The surface this nanobody covers has two characters. One part is a hydrophobic patch of isoleucine, leucine, phenylalanine and alanine, drawn from helices, strands and a loop. The other is a set of acidic side chains on two loops. Both belong to a DNA primase/nucleoside triphosphatase C-terminal domain-containing protein from Micrococcaceae.

Target sequence: MTMSDYSRFISDCIAADAGEDHGLTDDELYGVYISWCALRRQIPEPCKAFWAAMAKLGFDERRRINRRYVRPGLRMTGPAAVDYILASRASLA

Starting nanobody: QVQLVESGGGLVRTGGSLRLSCAASGSSSTIPRAKWYRQAPGLQREWIATIYGLDFAAYASSVEGRFTGSRENEETVYLYLNNLEPEDTAVYYCEVALGGLSRTYWGQGTQVTVSS

Here is the predicted structure of the unmutated complex.
Amino acid sequence: MTMSDYSRFISDCIAADAGEDHGLTDDELYGVYISWCALRRQIPEPCKAFWAAMAKLGFDERRRINRRYVRPGLRMTGPAAVDYILASRASLA
Amino acid sequence: QVQLVESGGGLVRTGGSLRLSCAASGSSSTIPRAKWYRQAPGLQREWIATIYGLDFAAYASSVEGRFTGSRENEETVYLYLNNLEPEDTAVYYCEVALGGLSRTYWGQGTQVTVSS
């Protein structure tokens, strides 16, 4: 997967908040990437390759907020975010 | 050695504009992420913008629509301050992450003063 493909992932799935009080955990960011790949019928990159790309693009900050480590100021959006959320609720049941 | 240089501050009238810059120098000075903060006298330091790769940027609600982050290249990040108000008076700081490193670097700050 190229940087162009990761650019599309970010554009489709990630939005900025107006503050840094919340953010995405590792599981949320990687999870929405998995959903995005599934909706596109693409095989996702291995976790290690994904995180290397995220670091290169500046998405590697982790901050402890409310006992969770998150990438501050980011939220998930779009069809892949919906898919991720629904799958996550199902696993909690 | 990595050196972070901030510049572009100054005195302007209400409604004016400034361009702040934040540049890293040294070997392998690519900036994957830069954050802008400001601190007015007697107040806590406030996050105002994060500039990522891929032309992605985040802004605090207090500055969204008036401030714009951009890059000249992988080594230099700008913050355009438009429609400035006296309440924007503060020292502005850039905090940068450099690729492959777990630490961040801070500049000395640049003063922005907006007169009525």
């Amino acid at each position: 997967m190229t940087m162009s493909d990761y650019s599309r992932f970010i554009s489709d799935c990630i939005a900025a908040d107006a503050g840094e009080d919340h953010g995405l955990t590792d599981d949320e960011l990687y999870g929405v990437y998995i959903s995005w790949c599934a909706l596109r019928r693409q095989i996702p990159e291995p976790c290690k390759a994904f995180w290397a790309a995220m670091a290169k693009l500046g998405f590697d900050e982790r901050r402890r907020i409310n006992r969770r480590y998150v990438r501050p100021g980011l939220r998930m959006t779009g069809p892949a975010a919906v898919d991720y959320i629904l799958a996550s609720r199902a696993s909690l049941a | 050695q990595v050196q972070l240089v901030e510049s572009g501050g100054g005195l302007v009238r209400t409604g004016g504009s400034l361009r702040l810059s934040c540049a890293a120098s040294g070997s392998s000075s690519t900036i994957p992420r830069a954050k802008w903060y400001r601190q007015a006298p007697g107040l806590q330091r406030e996050w105002i913008a994060t500039i990522y790769g891929l032309d992605f940027a985040a802004y605090a609600s207090s500055v969204e629509g008036r401030f714009t982050g951009s890059r000249e290249n992988e080594e230099t990040v700008y913050l355009y301050l438009n429609n400035l108000e006296p309440e924007d008076t503060a020292v502005y700081y850039c905090e940068v992450a450099l690729g492959g490193l777990s630490r961040t670097y801070w500049g000395q700050g640049t003063q922005v003063t907006v007169s009525s």

All structures and outcomes here come from a structural model, so they are plausible predictions that no experiment has checked. Residues are numbered sequentially along each chain, without an antibody numbering scheme. Each trial makes one substitution in the binder and compares it with the baseline, the best design up to that point.

## Trial 1: R33K

Can lysine stand in for arginine in CDR1, as R33K?

Result: Computed binding goes down sharply. Binder R33 forms salt bridges with target D60 and E61, hydrogen bonds to the backbone of G58, and rests against G58 and E61. Lysine keeps only the E61 contacts, and several packing contacts elsewhere slip. The charge is unchanged, so the likely loss is arginine's broad guanidinium group, which can engage several partners at once.

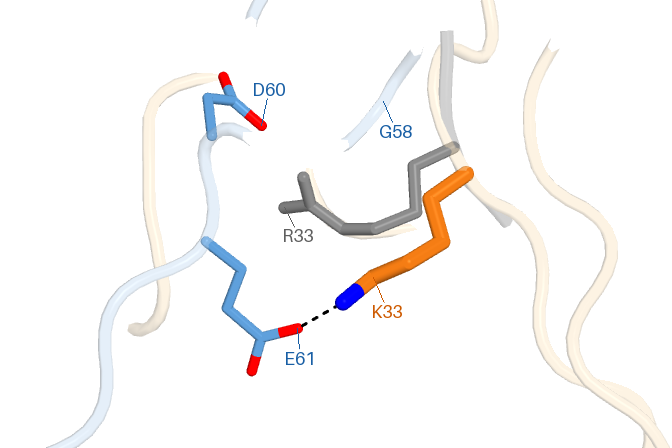
R33K, with the old side chain in gray, the new one in orange, and target G58, D60 and E61 in blue. Each close-up shows one of several predicted models, with close polar atoms joined by dashes; the text goes by what most predictions agree on, which may be fewer bonds.

## Trial 2: F56Y

What happens when F56Y adds a hydroxyl to a CDR2 ring?

Result: Predicted affinity is much lower. Binder F56 nestles among target I10, I14, A15, A16, F59 and L74. Tyrosine gains a hydrogen bond to the I14 backbone but packs against only I10, A16 and F59. The polar bond seems a poor trade for a close hydrophobic fit.

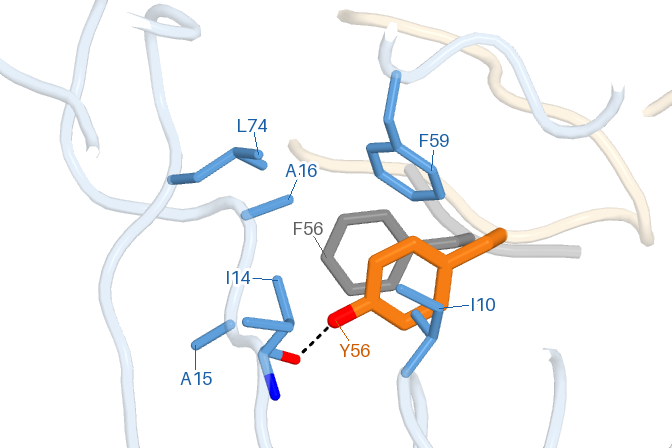
F56Y among target I10, I14, A15, A16, F59 and L74.

## Trial 3: F56G

What if F56G removes that side chain altogether?

Result: The variant comes out far behind in the prediction. The model cannot place it reliably on the target. Glycine has nothing to offer the hydrophobic patch, which suggests that the ring serves as an anchor.

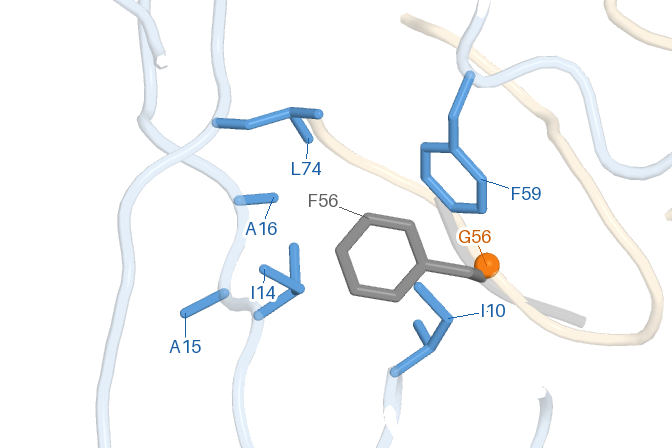
F56G overlaid on the baseline's pose, with target I10, I14, F59 and L74.

## Trial 4: R33Y

How does an aromatic residue fare in CDR1, with R33Y?

Result: By the model, this design is much less likely to bind. No dependable binding arrangement emerges. Tyrosine can donate a hydrogen bond, but without a positive charge it cannot reproduce arginine's salt bridges to target D60 and E61.

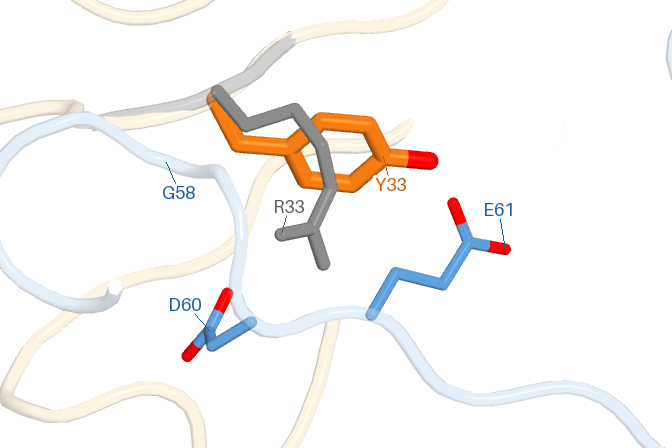
R33Y overlaid on the baseline's pose, beside target G58, D60 and E61.

## Trial 5: G53V

What does G53V do by giving a CDR2 glycine a branched side chain?

Result: Predicted affinity is about the same, and the baseline keeps glycine. Binder G53 makes a backbone-to-backbone hydrogen bond with target L57. Valine packs against L57 instead, while binder F56 loses touch with target I10. The gain and the losses may roughly cancel.

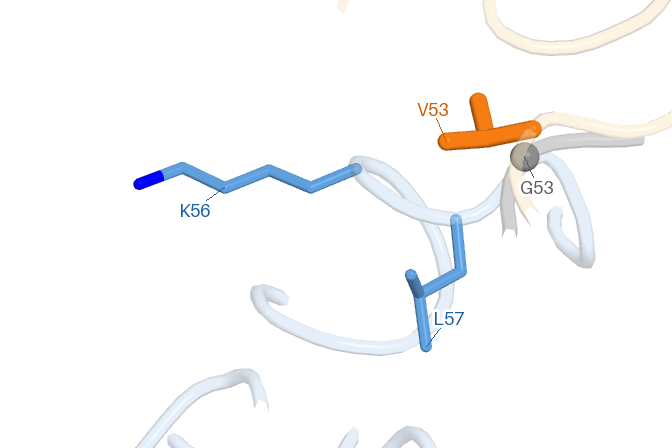
G53V next to target K56 and L57.

## Trial 6: Y52V

Can a compact hydrophobic residue replace a CDR2 tyrosine, as in Y52V?

Result: The substitution is far inferior by the score. Binder Y52 lies against target G58, F59 and L74, whereas the valine variant has no convincing placement. Valine is probably too short to cover the same surface.

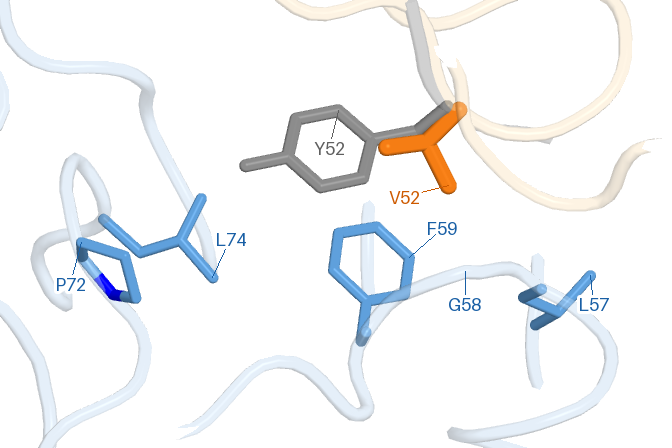
Y52V overlaid on the baseline's pose, with target L57, G58, F59, P72 and L74.

## Trial 7: A58E

What follows when A58E puts a negative charge in CDR2?

Result: Computed binding drops steeply. Binder A58 only grazes target A16 and D17, and with glutamate the model is unsure how the proteins meet. Repulsion from D17 is a plausible cause, as is crowding by the longer side chain.

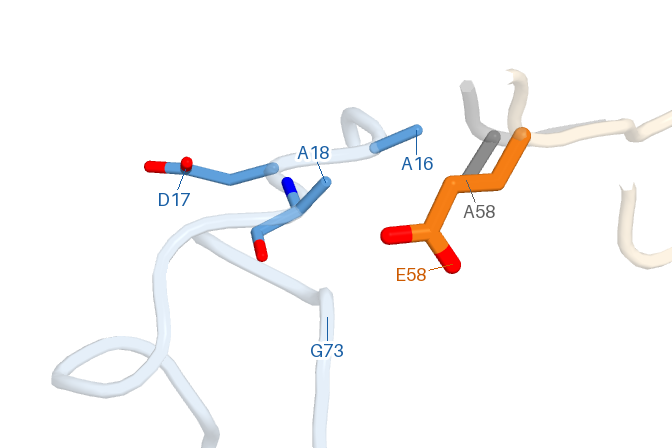
A58E near target A16, D17, A18 and G73.

## Trial 8: G99L

How does the design respond to a leucine in CDR3, through G99L?

Result: Predicted affinity is higher, and G99L joins the baseline. Binder G99 has no consistent contact with the target, while leucine reaches target K56 on a helix. Lysine has a long hydrocarbon stem beneath its charged tip, so it can be a reasonable packing partner for leucine. The benefit probably comes from extending the interface without giving up an existing contact.

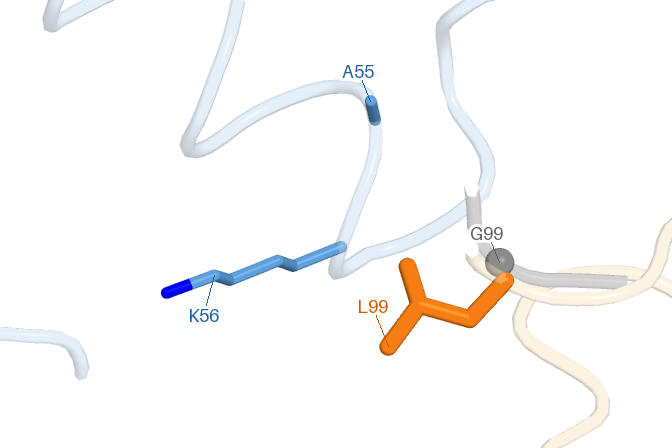
G99L beside target A55 and K56.

## Trial 9: K35N

Can a neutral polar residue take over from the CDR1 lysine, with K35N?

Result: The design falls far behind the baseline in the prediction. Binder K35 forms salt bridges with target E20 and E61, despite lying near the positive target R63. With asparagine, the complex has no trustworthy geometry. A shorter, uncharged side chain presumably leaves those acids without their shared partner.

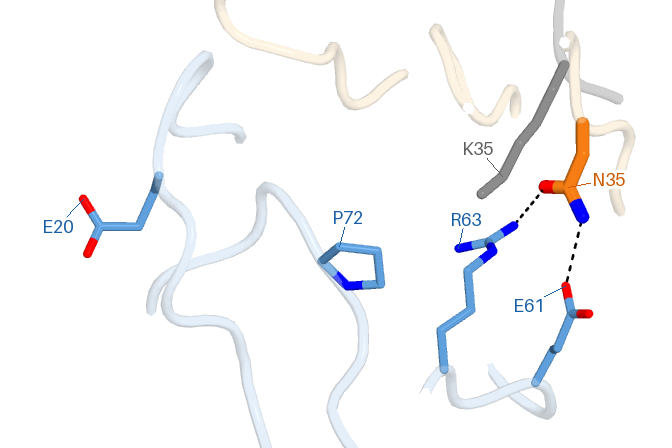
K35N with target E20, E61, R63 and P72.

## Trial 10: K35R

What about K35R, which keeps the charge and changes its shape?

Result: Computed binding goes down. Arginine holds the salt bridge to target E61 and stays near R63, but misses E20. Binder R33 also loses its bridge to target D60, its hydrogen bond to G58 and its packing against E61. New contacts elsewhere with target A16 and A55 do not make up the difference. The bulkier group appears to unsettle the whole charge network.

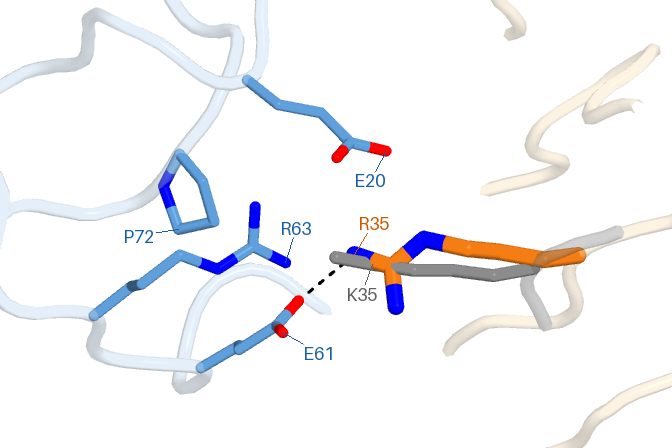
K35R with target E20, E61, R63 and P72.

## Trial 11: R33L

How does a nonpolar side chain do in place of the CDR1 arginine, as R33L?

Result: Binding is much less likely, by the model. The variant finds no well-defined position on the target. Leucine might offer some packing, but its side chain can supply neither the salt bridges to target D60 and E61 nor the hydrogen bond to G58.

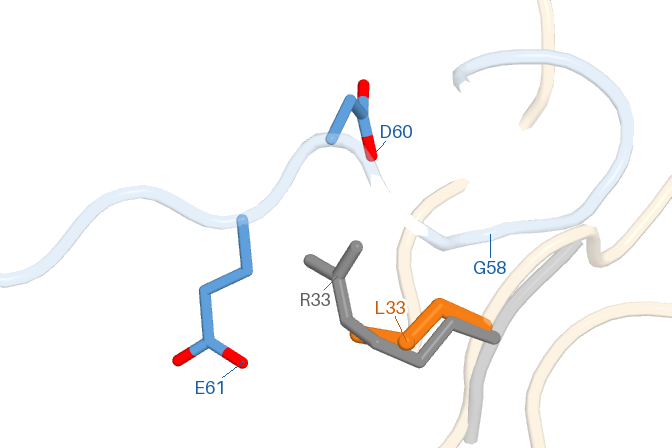
R33L overlaid on the baseline's pose, beside target G58, D60 and E61.

## Trial 12: L54D

What happens when L54D swaps a CDR2 leucine for a small acid?

Result: Predicted affinity is far lower. Binder L54 sits against target S7, I10 and L57. Aspartate exchanges all of that for a hydrogen bond to S7, and binder Y52 and F56 both lose contact with target L74. Putting a charge against this largely nonpolar surface likely costs more than the bond returns.

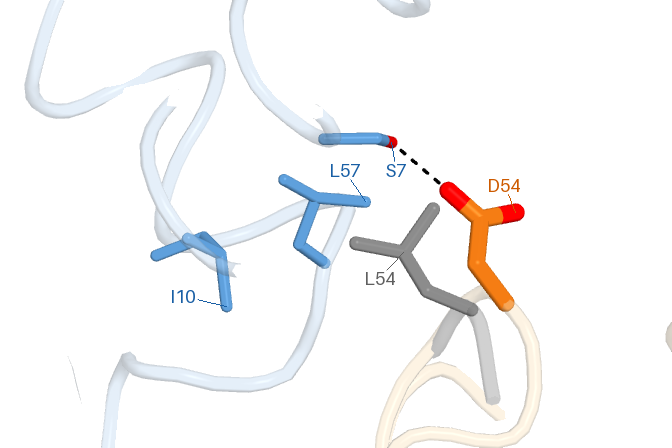
L54D beside target S7, I10 and L57.

## Trial 13: Y52L

Does leucine, a step larger than valine, suit CDR2 as Y52L?

Result: This variant is much inferior by the score. Its placement is too uncertain to read contacts from. Since leucine and valine are both hydrophobic, greasiness alone seems insufficient, and the surface at target G58 and F59 may call for a broad, flat ring.

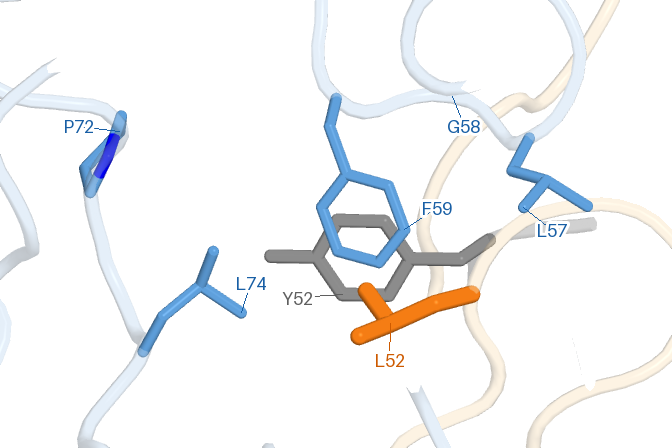
Y52L with target L57, G58, F59, P72 and L74.

## Trial 14: F56W

What does a larger ring system bring to CDR2, with F56W?

Result: Computed binding goes down a long way. Tryptophan touches the same target residues as phenylalanine. Elsewhere, binder R33 loses its hydrogen bond to target G58, and binder Y52 parts from target L74. The extra bulk may shift the binder, though these contacts do not fully explain so large a drop.

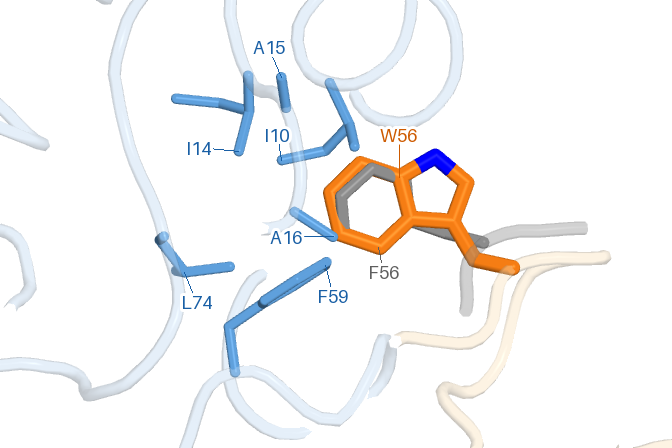
F56W among target I10, I14, A15, A16, F59 and L74.

## Trial 15: L54M

How does an unbranched side chain compare with leucine in CDR2, as L54M?

Result: The design comes out ahead in the prediction, so L54M is carried forward alongside G99L. Methionine keeps leucine's contacts with target S7, I10 and L57 and adds F59, although binder Y52 no longer touches target L74. Its length and flexibility probably let it settle further into the hydrophobic patch.

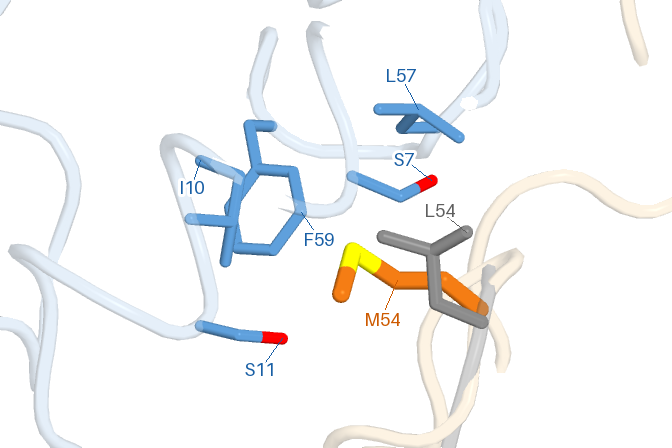
L54M beside target S7, I10, S11, L57 and F59.

## Trial 16: Y52Q

Can a polar amide replace the CDR2 tyrosine, through Y52Q?

Result: The model rates the variant as far less likely to bind. In the baseline, binder Y52 still covers target G58 and F59, but with glutamine no clear binding mode appears. As with valine and leucine, the missing ring is the simplest interpretation.

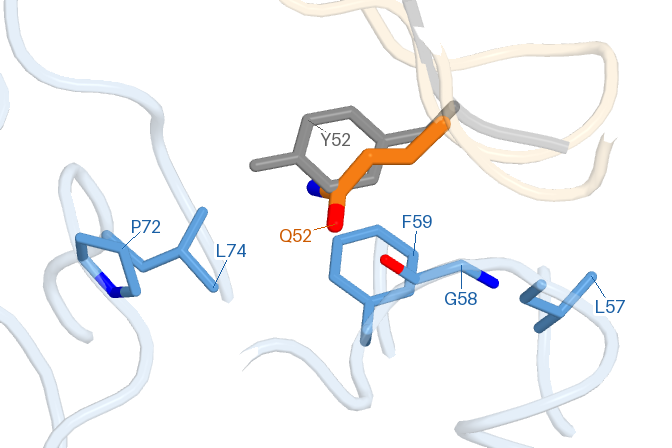
Y52Q overlaid on the baseline's pose, with target L57, G58, F59, P72 and L74.

## Trial 17: K35Y

What if K35Y exchanges the CDR1 lysine for an aromatic residue?

Result: Predicted affinity ends up much lower. The model gives no reliable arrangement for the complex. Tyrosine is long but rigid and neutral, so losing the salt bridges to target E20 and E61 is again a likely cause.

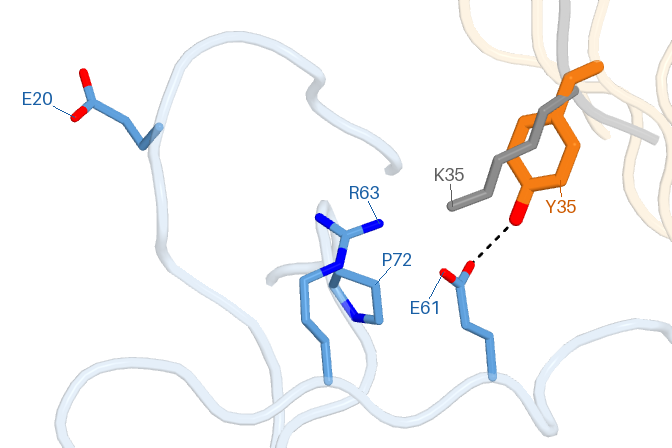
K35Y with target E20, E61, R63 and P72.

## What this target wants

The best design combines G99L and L54M. It comes out far ahead of the starting nanobody in the prediction, and its interface is modelled with confidence.

Final sequence: QVQLVESGGGLVRTGGSLRLSCAASGSSSTIPRAKWYRQAPGLQREWIATIYGMDFAAYASSVEGRFTGSRENEETVYLYLNNLEPEDTAVYYCEVALLGLSRTYWGQGTQVTVSS

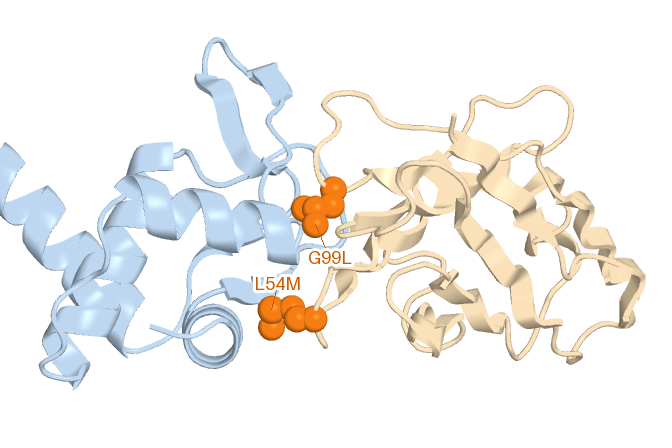
The whole final complex, with the target in pale blue, the binder in pale orange, and the substituted binder side chains M54 and L99 as orange spheres.

On the acidic loops, the predictions favor two specific positive residues in CDR1: arginine at binder position 33 for target D60, E61 and the G58 backbone, and lysine at binder position 35 for target E20 and E61. Shape seems to matter along with charge, since exchanging arginine and lysine at either site lowers computed binding.

On the hydrophobic patch, they favor closely fitted CDR2 side chains. Binder position 56 does best with phenylalanine, ahead of glycine and even the other aromatics tried. Position 52 prefers tyrosine to each nonaromatic replacement, and position 54 suits a flexible nonpolar residue, with methionine ahead of leucine.

Around this core, binder W47 in the framework lies against target A18, G19 and E20, though no trial tests its importance. Binder position 53 tolerates valine as well as glycine, and leucine at position 99 adds a contact with target K56.

The predictions argue against acids at binder positions 54 and 58, neutral residues at 33 and 35, and the loss of either ring at 52 or 56. They favor keeping the charged and aromatic anchors intact while adding nonpolar contact around them.